Researcher: The target is a DUF2188 domain-containing protein from Entomoplasmataceae, possibly just one domain of it, and the binder is a 66-residue minibinder.

The target sequence is: MEKNRWSVERDKKGFIHVRLNQKTGNFKTKAEAIDMARKMAKGNRTILRIHTDKSGYDIVDYTSIQTSNEIFDKTLSDVKLARAELTVAKVEKQKRKSELKVAHETEHYIAKRKYDLAKERLKKSKMNLKNALKNNKRALKTINN

The starting design is: NNMSSKEEKIKKIIKKILKKMQDKVIKLIEKLMDIKRKKGSSPTLDKIIFLLLKILFIINDSIDSL

Structure prediction before any mutation:
Amino acid sequence: MEKNRWSVERDKKGFIHVRLNQKTGNFKTKAEAIDMARKMAKGNRTILRIHTDKSGYDIVDYTSIQTSNEIFDKTLSDVKLARAELTVAKVEKQKRKSELKVAHETEHYIAKRKYDLAKERLKKSKMNLKNALKNNKRALKTINN
Amino acid sequence: NNMSSKEEKIKKIIKKILKKMQDKVIKLIEKLMDIKRKKGSSPTLDKIIFLLLKILFIINDSIDSL
């Protein structure tokens, strides 16, 4: 018989349920129903409940899932921030170098320390940009699923 | 010559003003970047940060040319 036995249903709370239901089932196998329900629960960012023949159920929580597009948008925002920080760090380093060049004897140690910190800021900003670009490339490869 | 000395004094005044502007633009960019980190991205915020970065670059080049 070609009778479907498994249903995928959404309740009033928005949870997705997989149940054995010979009367209203849309899927021949439990695996097919679970596969569809997983897609629905991910798309709706909700809880999936997979019911047993008894009153028990398994829970899969997709309320915190990020889509590939959202991950890409996040990593692109990180690249833009890293590029802005790099520009600021470059200008800050130049500013501190100029201040060190004209610092009086009594201020030289402090001006040198500020210059050294600006160099470290620039080094970190270059590394951050490199990492942000890698993350963005990785996210781009996963987009469109 | 007295004209050369006046020219150098004017350059120092302009450079001081540009350095003050540089500080203010840097602080504004940093504040806007912090807003983006905390409250998320928007096309308008991104455009404003980009324009301020261009302004910062122009100010920095102007200081260097003096």
């Amino acid at each position: 018989m070609e009778k479907n036995r498994w249903s995928v249903e959404r309740d009033k709370k928005g949870f997705i349920h997989v149940r054995l239901n010979q009367k209203t089932g849309n899927f021949k196998t439990k695996a097919e129903a679970i596969d569809m329900a997983r897609k629905m629960a991910k798309g709706n960012r909700t809880i999936l409940r997979i019911h047993t023949d008894k009153s028990g159920y398994d829970i899969v929580d997709y309320t915190s899932i990020q889509t590939s597009n959202e991950i890409f948008d996040k990593t692109l925002s990180d690249v833009k921030l890293a590029r802005a920080e790099l520009t600021v760090a470059k200008v800050e380093k130049q500013k501190r170098k100029s201040e060190l060049k004209v610092a009086h004897e009594t201020e030289h140690y402090i001006a040198k320390r500020k210059y050294d910190l600006a160099k470290e800021r620039l080094k970190k900003s270059k590394m951050n940009l490199k990492n942000a670009l890698k993350n963005n490339k990785r996210a781009l490869k996963t987009i469109n699923n | 010559n007295n004209m050369s000395s006046k020219e150098e004094k004017i350059k120092k005044i302009i450079k001081k003003i540009l350095k003050k502007m540089q500080d203010k633009v840097i602080k504004l960019i940093e504040k806007l970047m912090d807003i983006k980190r905390k409250k998320g991205s928007s096309p308008t915020l991104d455009k404003i940060i980009f324009l301020l970065l261009k302004i910062l670059f122009i100010i920095n080049d102007s200081i260097d040319s003096l």

How does it sit?

Modeller: All structures and outcomes here are predictions, with no binding measurements behind them. Two binder helices lie against a helical face of the target. From helix 1, Lys36 and Arg37 rest on target Leu81, Met33 covers Leu81, Ala84 and Glu85, Ile29 meets Val88, and Gln22 meets Val91. Binder Asp23 and Glu30 form salt bridges with target Lys95 and Arg121, respectively. From helix 2, Leu53 lies on target Ala84 and Thr87, Leu56 and Asn60 touch Val91, and Asn60 and Asp64 hydrogen-bond to Gln94. This design is the first template, meaning the best so far, on which each step is made.

Researcher: The first mutation is D23A, in helix 1, where the aspartate pairs with target Lys95. What happens?

Modeller: The predicted effect is strongly negative, and the binder has no reliable placement. Alanine has neither the charge nor the reach for a salt bridge, which suggests that this pairing helps hold the binder in position.

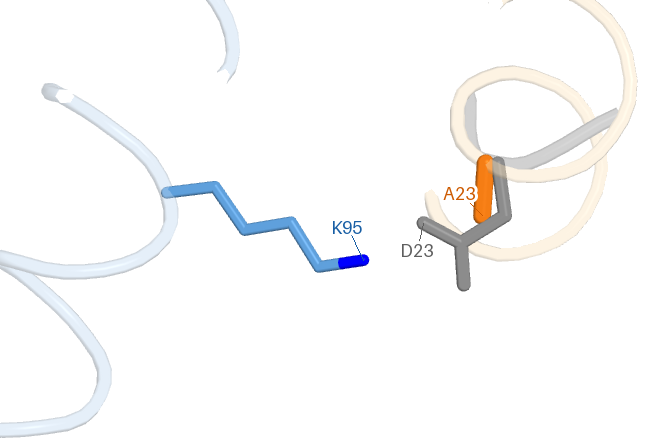
D23A near target Lys95, with the old side chain in gray, the new one in orange and the target in blue. Dashes in these pictures mark polar contacts in a single prediction; the text goes by what most predictions agree on, which may be fewer bonds.

Researcher: What about D23E, giving Lys95 a glutamate in place of its aspartate partner?

Modeller: That is negative too, though less severely, and the pose is again uncertain. The charge is preserved, so the extra methylene may put the carboxylate in a less useful position. The template keeps Asp23.

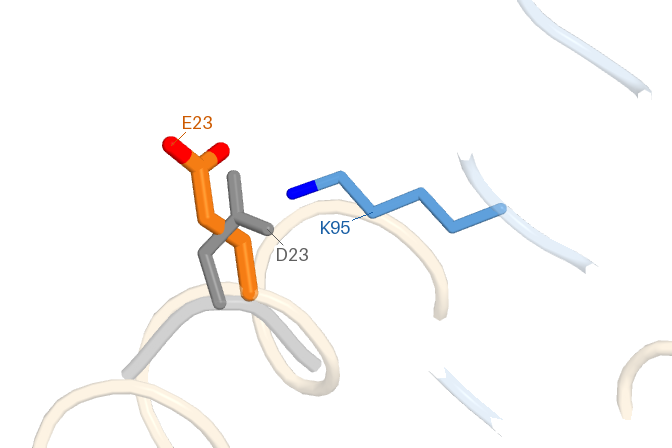
D23E beside target Lys95.

Researcher: F57E is in helix 2, where the phenylalanine makes no consistent contact with the target. How does it fare?

Modeller: It has a large positive predicted effect, and Glu57 enters the template. The glutamate packs against target Thr87. Swapping an unengaged hydrophobic ring for an acid may suit this lysine-rich target, but no salt bridge from Glu57 appears, and the new contact alone hardly explains so large a gain.

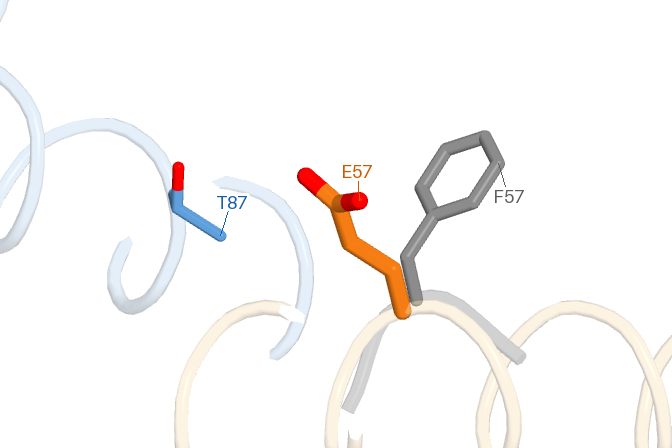
F57E beside target Thr87.

Researcher: Back in helix 1, Ile29 rests on target Val88. What does I29F do?

Modeller: The prediction is sharply negative, with no dependable binding arrangement. Both side chains are hydrophobic, so shape is the likely issue: a rigid ring may not fit where the compact, branched isoleucine meets the valine.

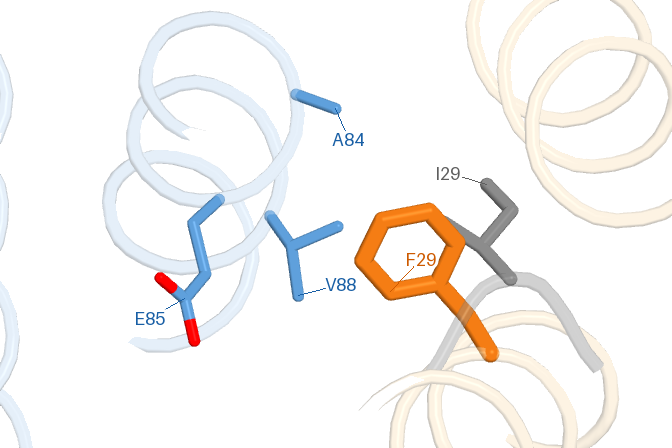
I29F with target Ala84, Glu85 and Val88.

Researcher: And M33F, one turn along, where methionine spans target Leu81, Ala84 and Glu85?

Modeller: Here the predicted effect is heavily negative, and the docking becomes uncertain. Methionine can bend to follow an uneven surface. Phenylalanine keeps the nonpolar character but probably cannot follow the same contour.

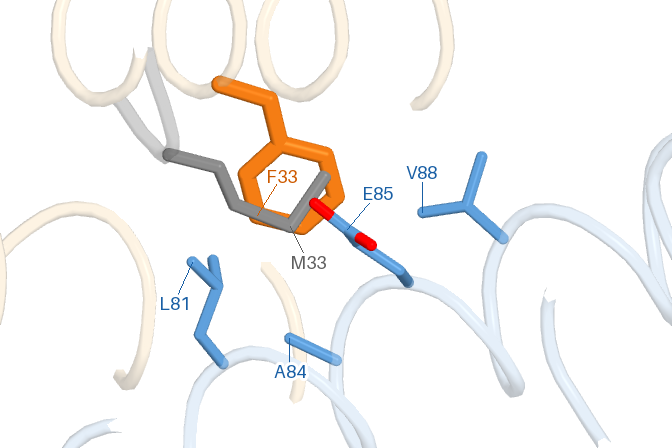
M33F with target Leu81, Ala84, Glu85 and Val88.

Researcher: In the template, Asn60 of helix 2 lies against target Val91. How does N60F turn out?

Modeller: Negative, by a wide predicted margin, and no convincing pose emerges. Although valine is a natural hydrophobic partner, the ring may be too large here. It also cannot hydrogen-bond to nearby target Gln94, as asparagine does in the starting design.

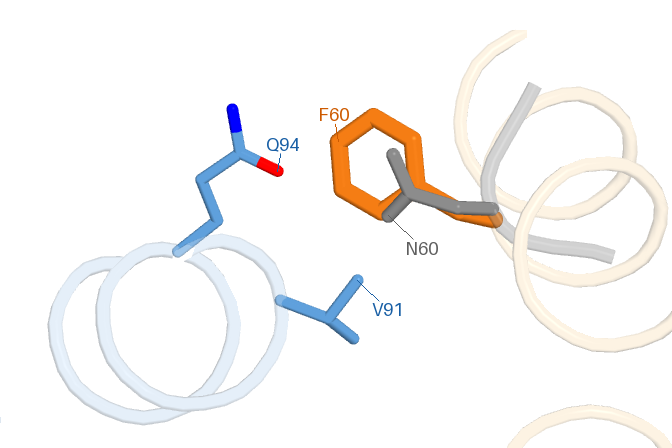
N60F with target Val91 and Gln94.

Researcher: I29Y puts tyrosine in place of the isoleucine on target Val88. What is the result?

Modeller: A large negative effect is predicted, with the binder's position unresolved. Tyrosine and phenylalanine fare alike, hydroxyl or not, which points to aromatic bulk as the shared difficulty. Ile29 stays.

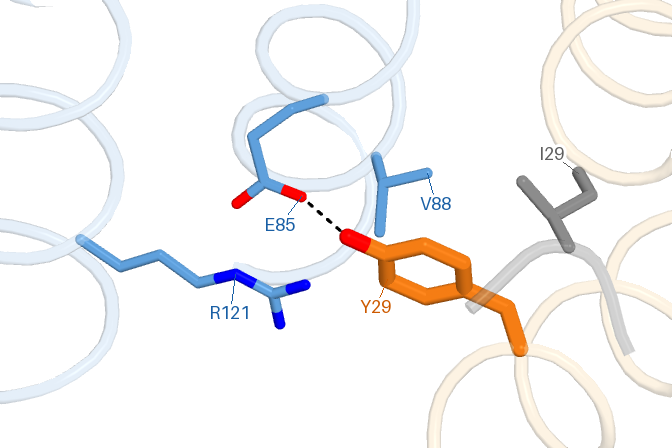
I29Y with target Glu85, Val88 and Arg121.

Researcher: Glu30, in helix 1, forms a salt bridge with target Arg121. What comes of E30Y?

Modeller: Its predicted effect is strongly negative. The tyrosine packs against target Val88 and Arg121 and hydrogen-bonds to Glu92. Elsewhere, binder Ile26 reaches Val88 and binder Arg37 pairs with Glu85. However, the salt bridge to Arg121 is gone, as is one the template makes between binder Asp46 and target Lys80. Those charge pairs seem to be worth more than the added contacts.

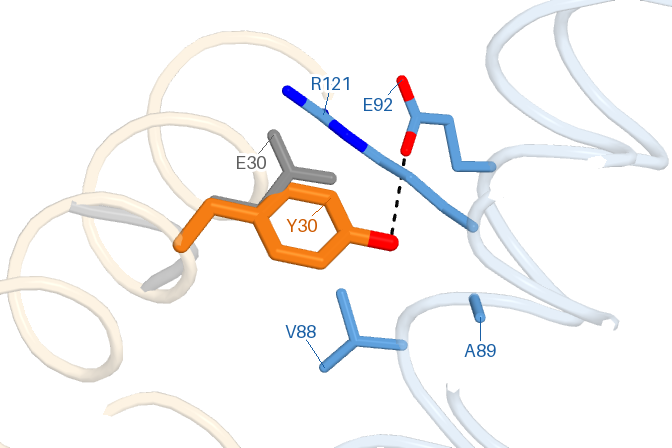
E30Y with target Val88, Ala89, Glu92 and Arg121, the old binder overlaid on the new pose.

Researcher: Further along helix 1, Arg37 leans on target Leu81. What about R37Q?

Modeller: The effect is predicted to be very negative, and the complex has no trustworthy pose. Arginine's long aliphatic stem can cover a leucine while its charged tip stays in water. Glutamine is shorter and neutral, so lost reach, lost charge or both could be responsible.

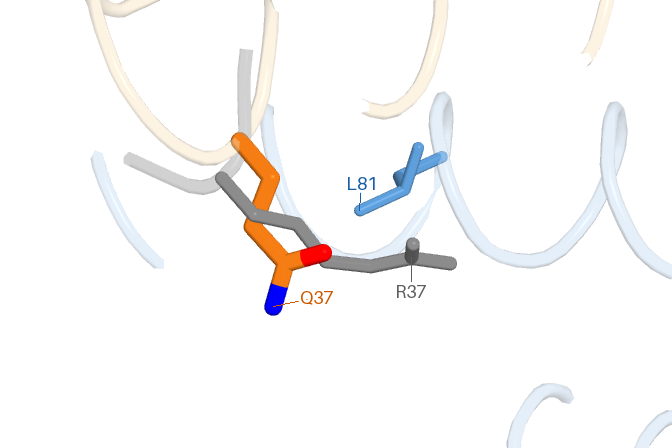
R37Q beside target Leu81.

Researcher: Returning to the aspartate that pairs with target Lys95, what does D23Y give?

Modeller: A large negative predicted effect. The tyrosine only grazes Lys95. An aromatic ring can in principle attract a lysine's positive charge, but here it apparently offers no substitute for the salt bridge.

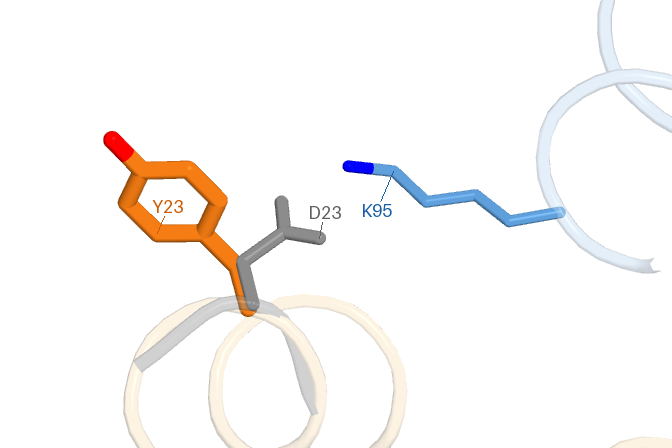
D23Y beside target Lys95.

Researcher: And D23K, which reverses the charge of that same partner of Lys95?

Modeller: This step is negative in the prediction, though milder than tyrosine. The new lysine makes only marginal contact with target Lys95, as expected of like charges. Charge alone does not explain why it costs less than a neutral ring, but the replacements together suggest that aspartate's short reach and acidity both matter.

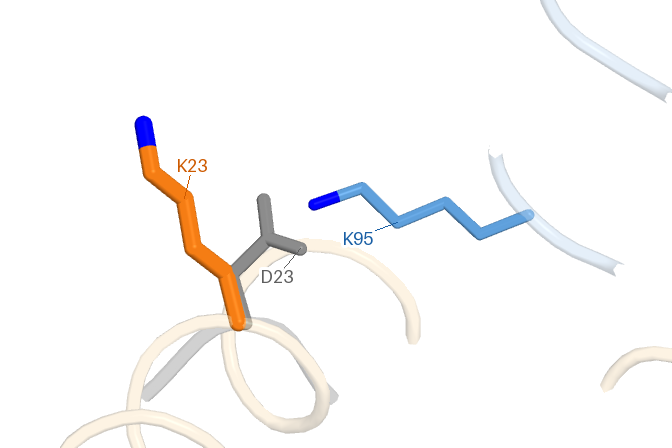
D23K beside target Lys95.

Researcher: In helix 2, Leu53 sits on target Ala84 and Thr87. How does L53K do?

Modeller: The predicted effect is steeply negative, leaving no credible placement. A long, charged side chain would probably be hard to accommodate against these small, uncharged residues, and target Lys80 and Arg83 nearby could repel it.

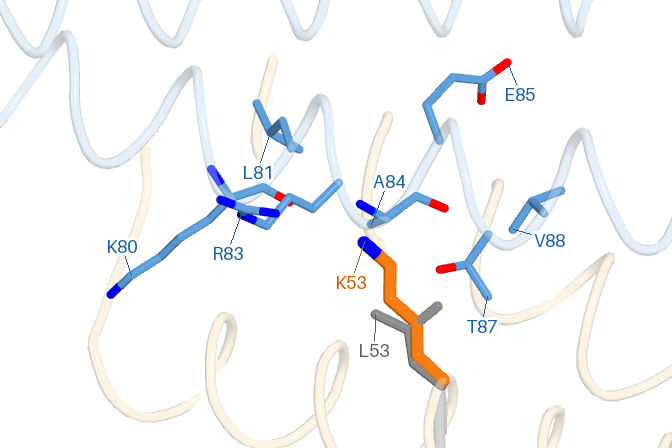
L53K with target Lys80, Arg83, Ala84 and Thr87 among its neighbors, the variant overlaid on the earlier design's pose.

Researcher: L53T replaces the same leucine, over Ala84 and Thr87, with threonine. What follows?

Modeller: The predicted effect is positive, so Thr53 joins Glu57 in the template. Threonine keeps the packing on both target residues. In addition, binder Lys36 now hydrogen-bonds to target Ser77, including its backbone, and binder Asp46 packs against Lys80. A smaller, uncharged side chain may let this end of the binder settle closer, which would also fit the result with lysine.

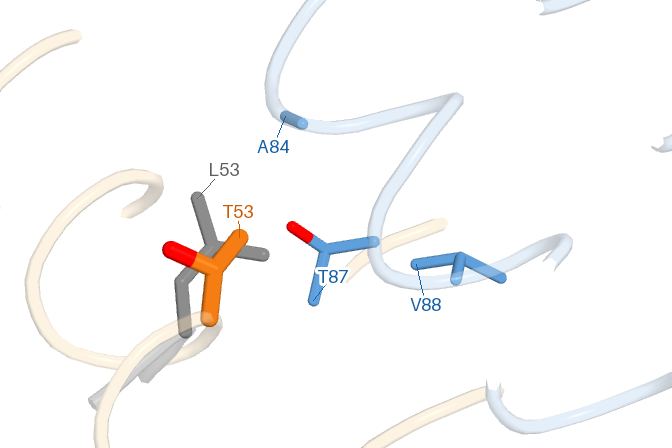
L53T with target Ala84, Thr87 and Val88.

Researcher: On this template, Met33 still covers target Leu81, Ala84 and Glu85. What does M33N do?

Modeller: It comes out strongly negative in the prediction. Asparagine scarcely reaches any of them, and a new salt bridge from binder Arg37 to target Glu85 does not compensate. Taken with phenylalanine, this suggests the position needs length and flexibility as well as a nonpolar surface.

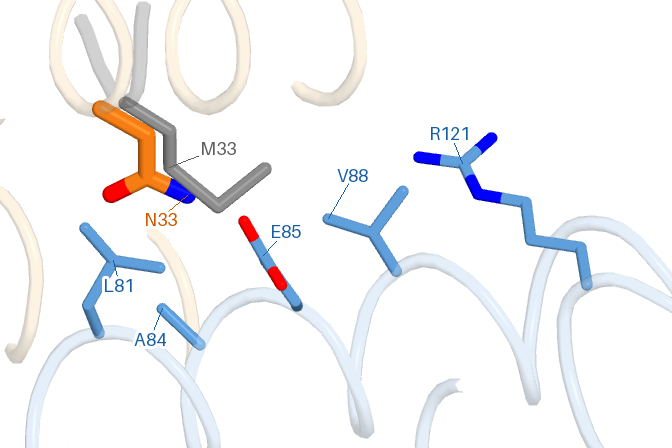
M33N with target Leu81, Ala84, Glu85, Val88 and Arg121.

Researcher: What about R37Y, exchanging the arginine on target Leu81 for an aromatic residue?

Modeller: The predicted effect is negative and large. Tyrosine finds no lasting contact with the target, and binder Asp46 loses its salt bridge to Lys80. Neither glutamine nor tyrosine stands in for arginine, so its combination of a long, flexible stem and a positive charge probably matters.

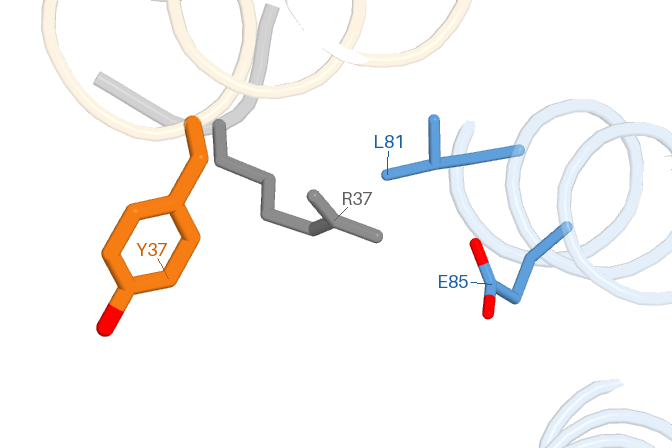
R37Y with target Leu81 and Glu85.

Researcher: Near the end of helix 2, Asp64 only brushes target Gln94 in the current template. How does D64A fare?

Modeller: The predicted effect is essentially neutral, and the template keeps Asp64. Alanine makes no persistent contact with the target. This position appears to be peripheral, and its hydrogen bond in the starting design seems dispensable by now.

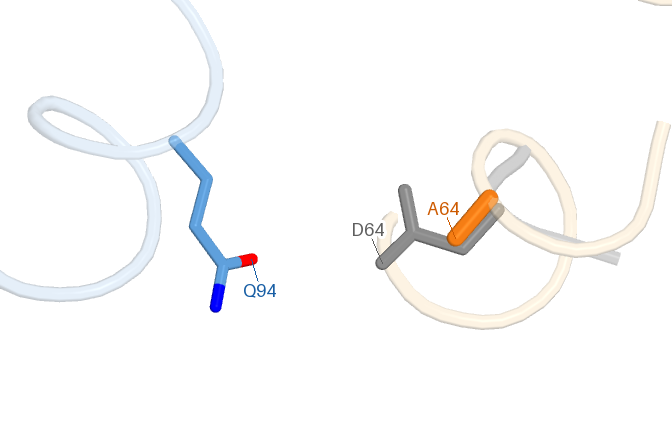
D64A beside target Gln94.

Researcher: Ile49, also in helix 2, makes only glancing contact with target Ala84. What happens with I49F?

Modeller: The outcome is a large negative predicted effect. The ring does pack against target Leu81 and Ala84, but binder Arg37 comes off Leu81, Glu30 loses its packing on Val88, and Asp46 loses its salt bridge to Lys80. The phenylalanine probably acts as a wedge, gaining local contact while disturbing the wider fit.

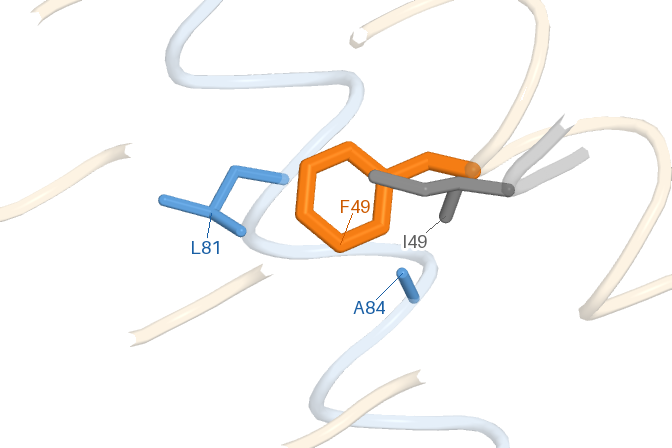
I49F with target Leu81 and Ala84.

Researcher: Leu56 of helix 2 now lies across target Val88 and Val91. What is the effect of L56Q?

Modeller: It is predicted to be strongly negative, and the binder has no well-defined position. Glutamine is similar in size, but its amide needs hydrogen-bond partners that valine side chains cannot supply. This spot likely requires nonpolar packing.

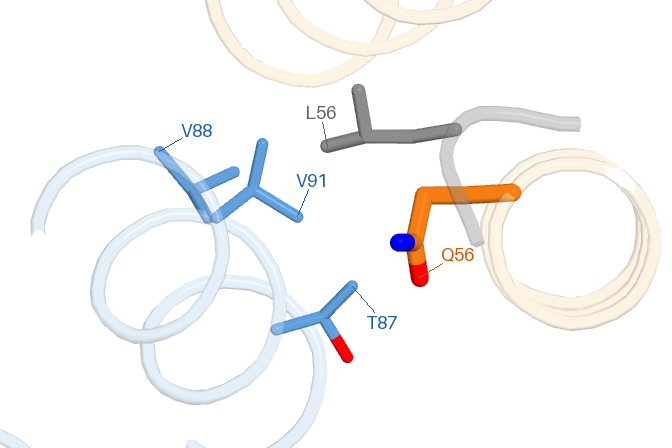
L56Q with target Thr87, Val88 and Val91.

Researcher: Which design is best overall?

Modeller: The one carrying F57E/L53T. It is predicted to be far better than the start, with a confidently modelled interface.

Its sequence is: NNMSSKEEKIKKIIKKILKKMQDKVIKLIEKLMDIKRKKGSSPTLDKIIFLLTKILEIINDSIDSL

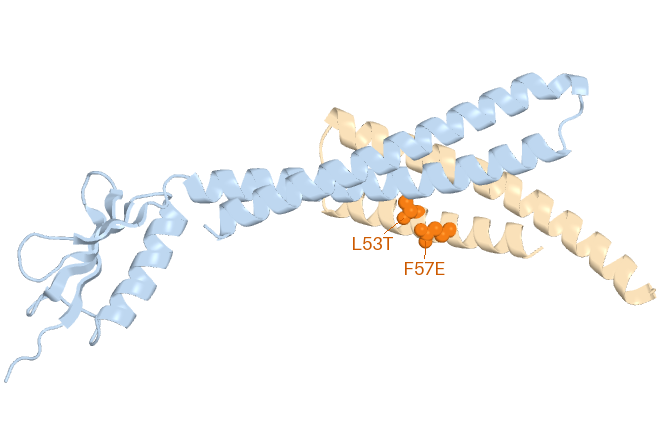
The final complex, with the target in pale blue, the binder in pale orange and the F57E/L53T side chains as orange spheres.

Researcher: So what does this target want from a binder?

Modeller: The predictions favor a close fit along target Leu81, Ala84, Thr87, Val88 and Val91. On the binder, that means compact, branched Ile29 and nonpolar Leu56 against the valines, flexible Met33 over Leu81 and Ala84, and long Arg37 on Leu81. Facing Thr87, they favor small Thr53 and acidic Glu57.

Around that center, the favored design pairs binder acids with target bases: Asp23 with Lys95, Glu30 with Arg121, and Asp46 with Lys80. Binder Lys36 and Asn60 add hydrogen bonds to Ser77 and Gln94, and Gln22 touches Val91, though positions 22, 36 and 46 are not tested directly. Position 64 tolerates alanine.

The predictions argue against the aromatic replacements tried at binder positions 23, 29, 30, 33, 37, 49 and 60, against amides at 33, 37 and 56, and against lysine at 53. Even glutamate for Asp23 is disfavored. They reward side chains that preserve the surrounding packing and salt bridges over ones that simply add contact.